Nanobody Mutations Against a Head Decoration Protein

The starting design was a nanobody whose three binding loops all rested on a head decoration protein from Pseudomonadota, mostly on that target's own loops. Every structure and effect described here is a computed prediction, plausible but untested by experiment.

Target sequence: MPTVFTEGMHPGEFLVSEANGRLSRDVVTLAQTSITYQSGSVLAWATDISKWVHYAESGTHGTDTAGAINYARVDASGGDKQATVIARLAEVNGAQLSFLPGTTTNGKAAAAVDLIAAPHLIAVR

Starting nanobody: QVQLQESGGGLVQPGGSLRLSCAASGTIISKSEMGWYRQAPGKERELVASIYVNGYPDYAESVEGRFTISRDNVKNTLYLQMNSLKPEDTAMYYCRDWFRNSWGQGTQVTVSS

The two are predicted to dock like this:
């Protein structure tokens, strides 16, 4: 059987504009997970472990509140990873954001509301 | 202190079924990513199935369609339903809390004719 490889989204392809990279971007800790963080993955701050995780619309303790967007693909299956994220003052292409499987249209809309709210001010177009 | 205790392993014939359980304390499994791993003698430990905070499951290709991961958030217990078992499934099976990088002690599953 032939092996099929799928190339992920290029870094920052979701990014329409940003104020200044020094202002709009942070380096953060992404929690260890089996689910690769894609370029454009919507992230949430998990308060009980003080790390960023995938946004999960039905989560609790912060995981259901979007707050950043992952810049470049990161495989965190072997441990926590430091990664650049878009944390504020940017416009992004909503069609190029990445969500967990099973995320509903309402969940994606809720993430957009979270992202435009202060202090993030990330407009989803 | 996170504690994960697996149970439900045993000896079964090919084609049979087993249900593994992982009772968790010191963590709330619905707030984490939980997973099942297995390790056969002489092989590296491999991911079998995972379930993320939102309840969405994912499976290794070798077990898809035969195994089902689920959780009972009231009992704080993770499950792995294993159907159509094959000799290749013989391994020690471990429960994992991904966010806290915590492991159980394992339960042995042996599939032999």

Residues are numbered sequentially along each chain, not by an antibody scheme. In the binder's CDR1, K31 met target H61, and E33 hydrogen-bonded to target T33 and S34. In CDR2, Y52, V53 and Y56 lay against target I35, A56 and P101 respectively. In CDR3, R96 and W98 engaged target Q32, F99 covered target I49 and V53, and R100 paired with target D48. Each new design was made from the best design so far and compared with it.

1. The first design carried E33I in CDR1, and the predicted effect was strongly negative. The glutamate had hydrogen-bonded to target T33 and S34, including the S34 backbone. Isoleucine cannot accept such bonds, which may be why no reliable binding pose emerged.

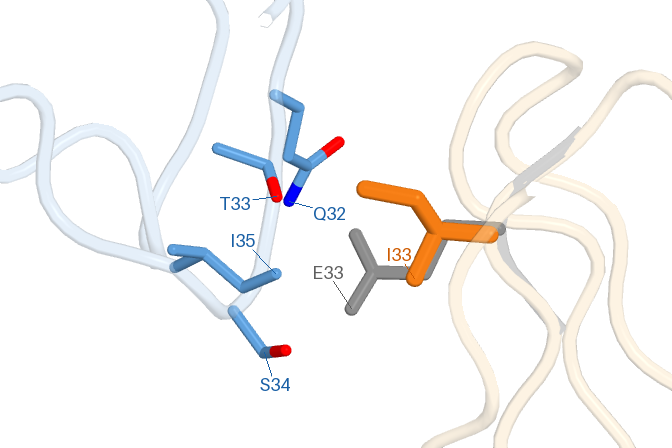
Binder mutation E33I is laid onto the earlier pose near target T33 and S34, with the old side chain gray, the new one orange and target residues blue. Only one of the repeated predictions is pictured each time, with dashes for its possible hydrogen bonds; the discussion ignores those that don't recur across predictions.

2. R100F, in CDR3, was expected to reduce affinity. The arginine had formed a salt bridge with target D48 while resting against target I49. Phenylalanine kept the I49 contact, and binder V53 picked up target G59, but apparently neither made up for the missing charge pair.

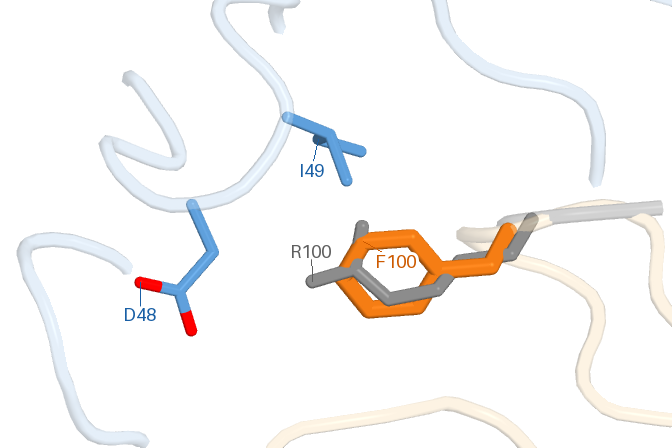
Binder mutation R100F is shown beside target D48 and I49.

3. At the same position, R100N brought a predicted loss. The short, neutral asparagine made no salt bridge with target D48 and only grazed I49. A polar and an aromatic replacement had both fallen short, suggesting that arginine's positive charge mattered.

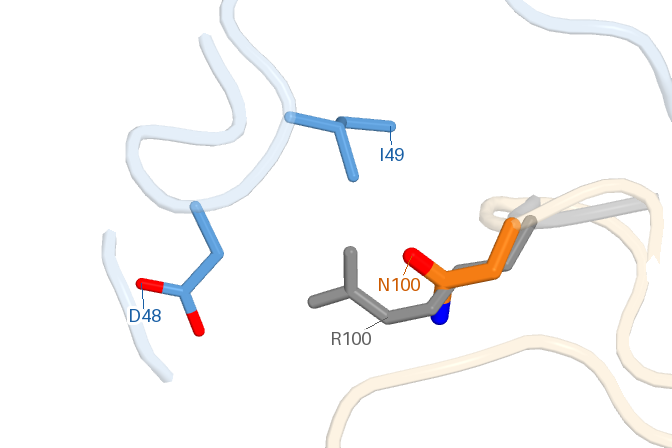
Binder mutation R100N is shown with target D48 and I49.

4. Next came N101T in CDR3, which was expected to hurt considerably. The asparagine had only brushed target Q32, yet with threonine the binder had no dependable pose. The contacts do not explain so large an effect.

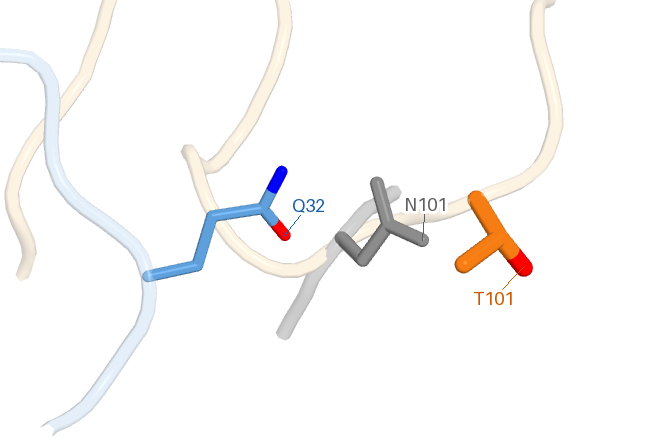
Binder mutation N101T is overlaid on the earlier pose near target Q32.

5. In CDR2, N54T produced a large predicted loss. The asparagine had hydrogen-bonded to the backbone of target P101, and the variant could not be placed with confidence. Threonine is also polar, but it branches close to the backbone and may have fitted this loop poorly.

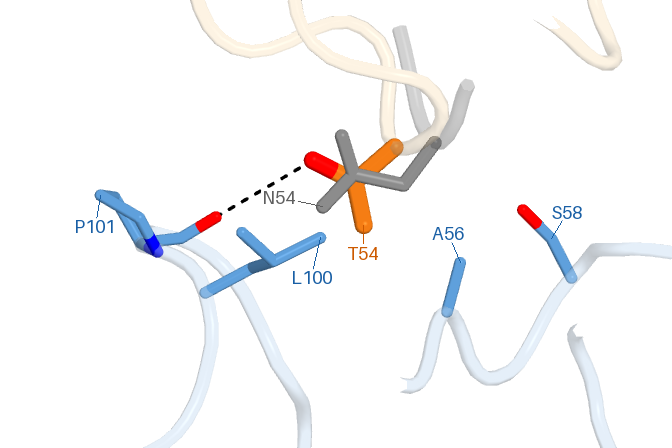
Binder mutation N54T is shown near target A56, S58, L100 and P101.

6. F99V, in CDR3, was expected to reduce affinity sharply. The phenylalanine ring had covered a hydrophobic patch formed by target I49 and V53. Valine was probably too short to span it, and no convincing pose remained.

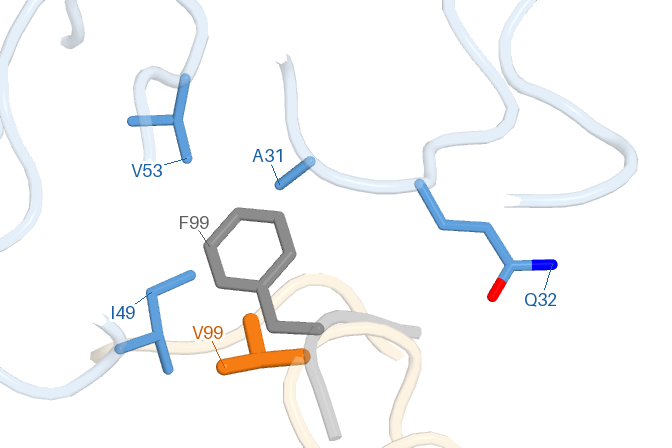
Binder mutation F99V is placed on the earlier pose beside target I49 and V53.

7. With F99M, the predicted effect was negative. Methionine still reached target I49 and V53, so the partners were unchanged. Its slim, flexible chain presumably covered them less well than a broad, rigid ring had.

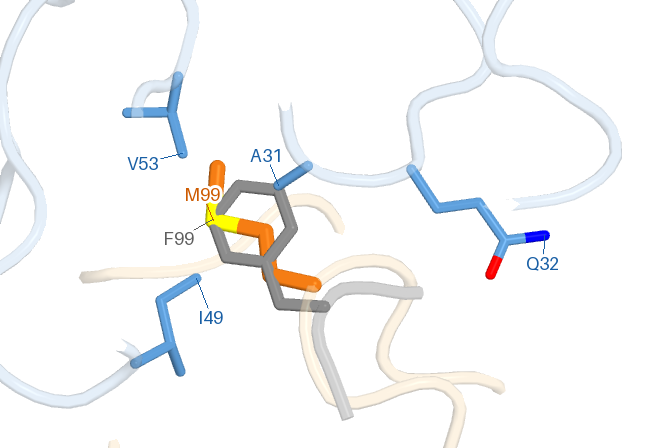
Binder mutation F99M is shown against target I49 and V53.

8. This design combined N54M in CDR2 with R96H in CDR3, a pair expected to hurt badly. Binder N54 had hydrogen-bonded to the target's P101 backbone, and R96 to target Q32. Methionine lacks the amide and histidine lacks arginine's reach, but with the pose uncertain, neither could be singled out.

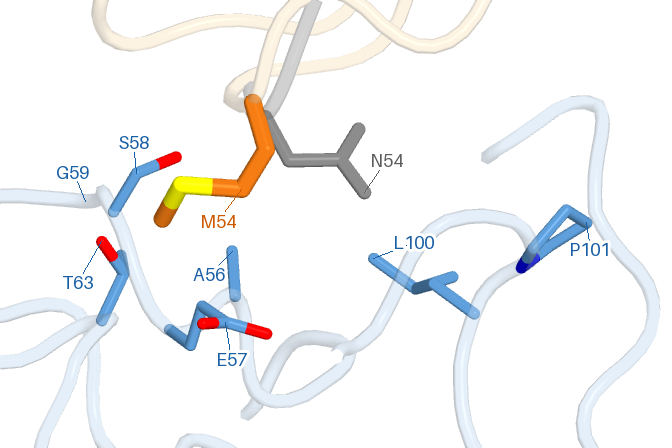
Binder mutation N54M is overlaid on the earlier pose near target A56, S58 and P101.

9. Y56S in CDR2 and R100H in CDR3 together gave a steep predicted loss. The tyrosine had lain against target P101 and G102, and the arginine had paired with target D48. Serine offers little packing surface and histidine is mostly neutral, so either could have contributed to the lack of a credible pose. The starting design remained the best design so far.

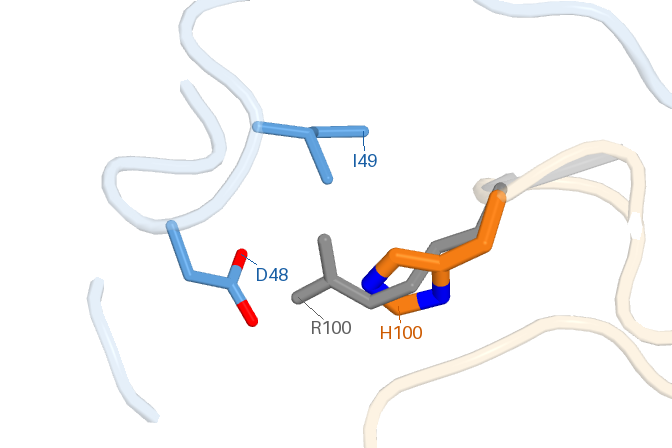
Binder mutation R100H is laid onto the earlier pose beside target D48 and I49.

10. F99W, in CDR3, was expected to enhance affinity. Tryptophan kept phenylalanine's contacts with target I49 and V53 and extended to T63. Nearby, binder Y52 and N54 replaced binder V53 against target A56, N54 gave up its bond to target P101, and binder N101 settled against target Q32. After the valine and methionine results, this suggested that the patch preferred a broad aromatic surface. The mutation was carried forward.

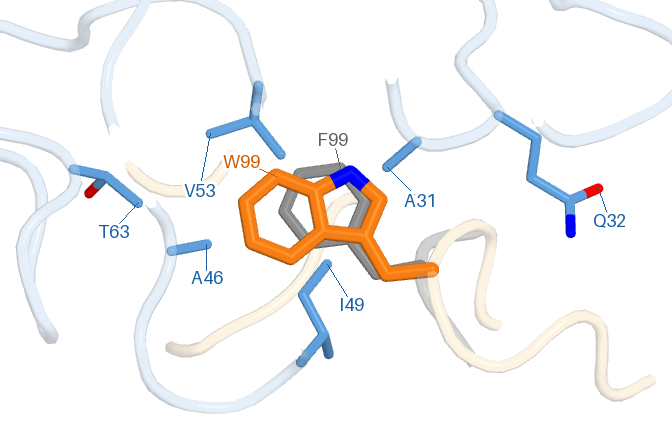
Binder mutation F99W is shown with target I49, V53 and T63.

11. Two CDR2 mutations, Y52V and Y56I, had a strongly negative predicted effect. Binder Y52 had been touching target I35, H54, A56 and L100 and hydrogen-bonding to the H54 backbone, whereas valine only skimmed I35 and L100. Isoleucine at 56 preserved the contact with target P101. That made position 52 the likelier cause, although the two were not tested separately.

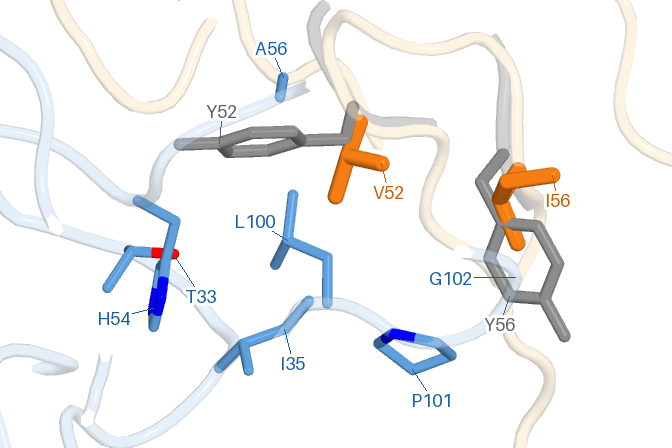
Binder mutations Y52V and Y56I are shown among target I35, H54, L100 and P101.

12. E33Y in CDR1, paired with N101H in CDR3, was expected to weaken binding greatly. Binder E33 had supplied hydrogen bonds to target T33 and S34, while N101 had rested on target Q32. The variant yielded no trustworthy pose. Both positions had already fared poorly when mutated alone, so either bulkier ring might have been responsible.

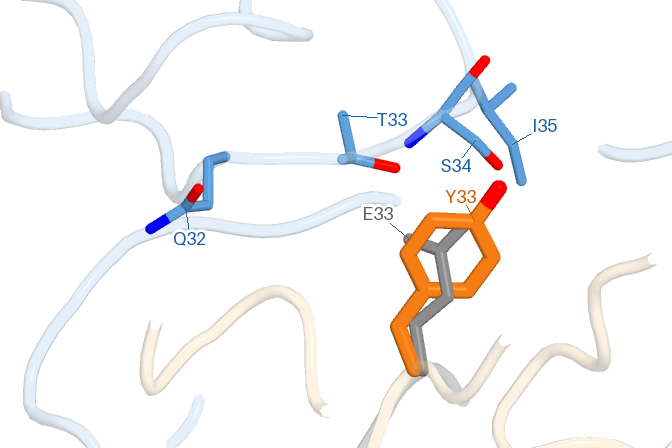
Binder mutation E33Y is overlaid on the earlier pose near target T33 and S34.

13. W98L and W99I replaced both CDR3 tryptophans, for a large predicted loss. Binder W98 had spread over target Q32, T33, S34 and S77, and W99 over target I49, V53 and T63. The smaller aliphatic pair left the binder without a well-defined pose. This was consistent with the earlier results at 99, but it did not isolate the role of 98.

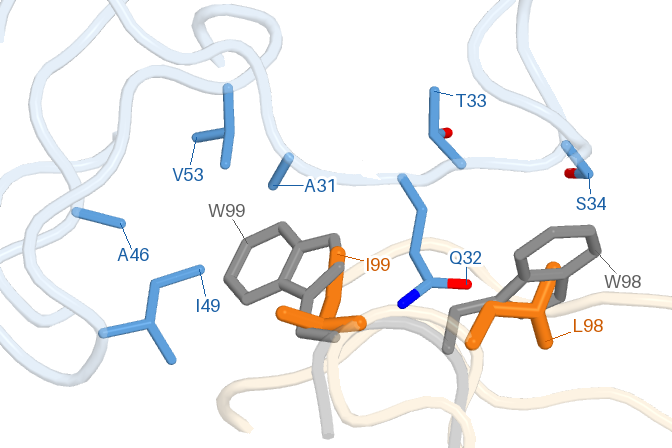
Binder mutations W98L and W99I are placed on the earlier pose near target Q32, S34, I49 and V53.

14. K31A, in CDR1, was expected to help. Lysine had both hydrogen-bonded to and leaned on target H61, and alanine kept only the nonpolar contact. Binder V53 returned to target A56, N54 regained its bond to target P101, and R100 packed against target I49, while binder Y52 let go of target H54 and A56. Perhaps the lysine's bond had not repaid the cost of confining a long, charged chain. With A31 and W99, this became the best design so far.

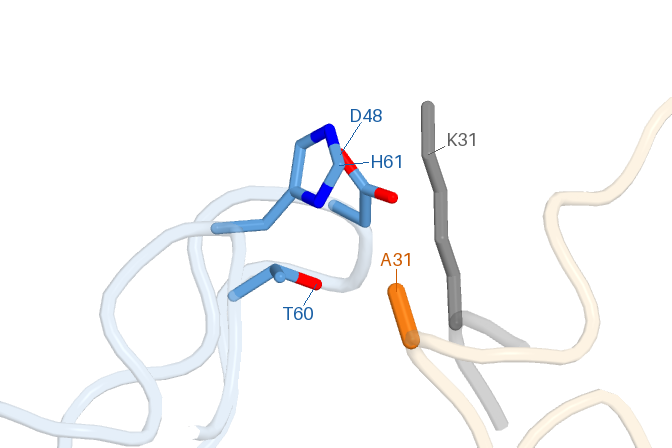
Binder mutation K31A is shown near target T60 and H61.

15. A31K in CDR1, together with W99K in CDR3, was expected to cut affinity severely. Binder A31 had touched target H61, and W99 had covered target A46, I49, V53 and T63. No reliable pose survived. Since K31 and W99 had coexisted in design 10, the likely main cause was exchanging the ring for a charge on a largely hydrophobic patch.

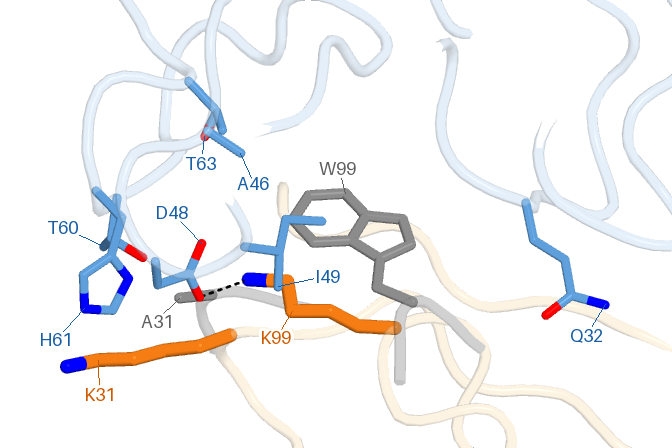
Binder mutations A31K and W99K are shown with target I49, H61 and T63.

16. For S30R in CDR1 with N54F in CDR2, the predicted effect was heavily negative. The serine had hardly reached target T60, whereas arginine hydrogen-bonded to the backbone of target S58. Phenylalanine traded the bond to target P101 for packing against S58. Binder Y52 regained target H54, but binder A31 lost target H61. These exchanges do not readily explain the size of the drop.

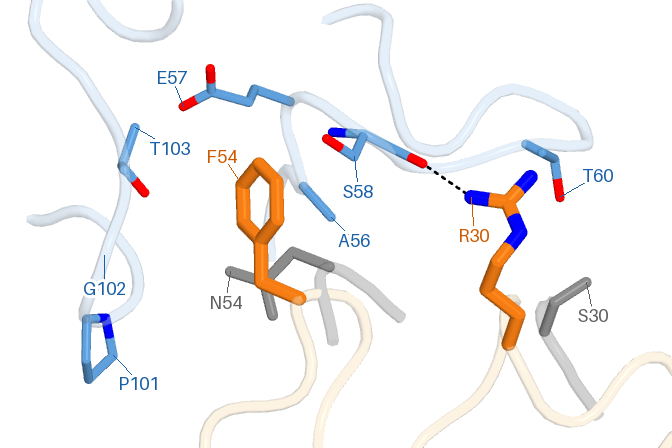
Binder mutations S30R and N54F are shown near target S58, T60 and P101.

17. D58K in CDR2 and W98I in CDR3 brought a predicted gain. The aspartate had made no lasting contact, but lysine lay against target S34 and hydrogen-bonded to its backbone. Isoleucine kept only target Q32 from the tryptophan's wider footprint. Binder S50 also bonded to target S34, and Y52 recovered its packing and backbone bond at target H54, while binder V53 and N54 released target A56 and P101. Shrinking 98 may have opened S34 to polar partners, though neither mutation could be credited alone. Both were carried forward.

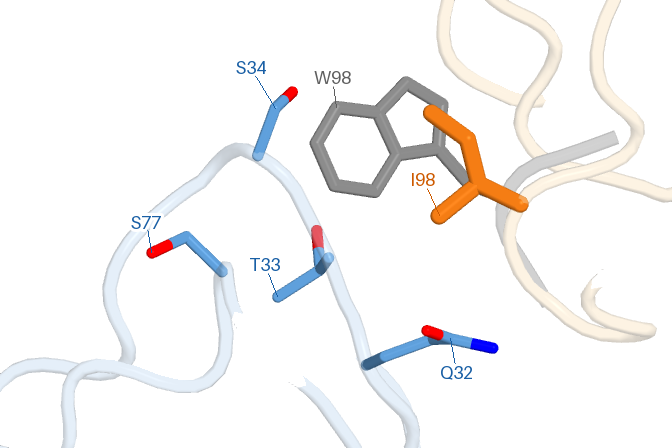
Binder mutation W98I is shown beside target Q32, T33, S34 and S77.

18. I28L in CDR1 with S50T in CDR2 left predicted affinity essentially unchanged. Leucine, like isoleucine, only brushed target H61. Threonine kept serine's hydrogen bond to target S34 and added some packing, and binder W99 gained a bond to the target's Q32 backbone. The extra contacts brought no clear benefit, and the mutations were not kept.

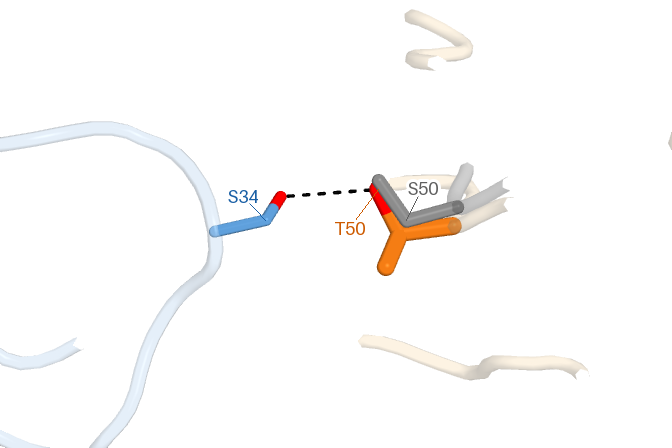
Binder mutation S50T is shown next to target S34.

The best design overall was design 17, carrying K31A, D58K, W98I and F99W. It had a confidently modelled interface and was expected to bind far more strongly than the starting nanobody.

Final nanobody: QVQLQESGGGLVQPGGSLRLSCAASGTIISASEMGWYRQAPGKERELVASIYVNGYPKYAESVEGRFTISRDNVKNTLYLQMNSLKPEDTAMYYCRDIWRNSWGQGTQVTVSS

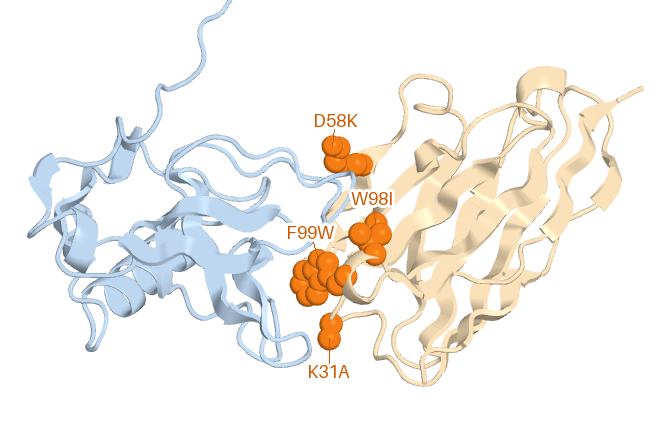
The final complex is shown with the target pale blue, the binder pale orange and the side chains that differ from the start as orange spheres.

So what did this target want from a binder? The predictions favored a large aromatic at binder position 99, with tryptophan the best of those tried, covering target I49, V53 and T63. Beside it they favored arginine at 100, paired with target D48. The target loop from Q32 to S34 suited hydrogen-bonding partners: E33 above all, joined in the final design by S50, K58 and R96. Binder Y52 provided a ring against target I35, H54 and L100, and Y56 rested on target P101. Alanine was preferred to lysine at binder position 31, and isoleucine worked at 98 in the company of K58.

The predictions argued against small, flexible or charged side chains at binder position 99, losing the charge at 100, a hydrophobic residue at 33 and, less certainly, shrinking Y52. They also favored leaving binder N54 and N101 alone: every design that replaced either had a large predicted loss, even though neither made a lasting contact in the final interface.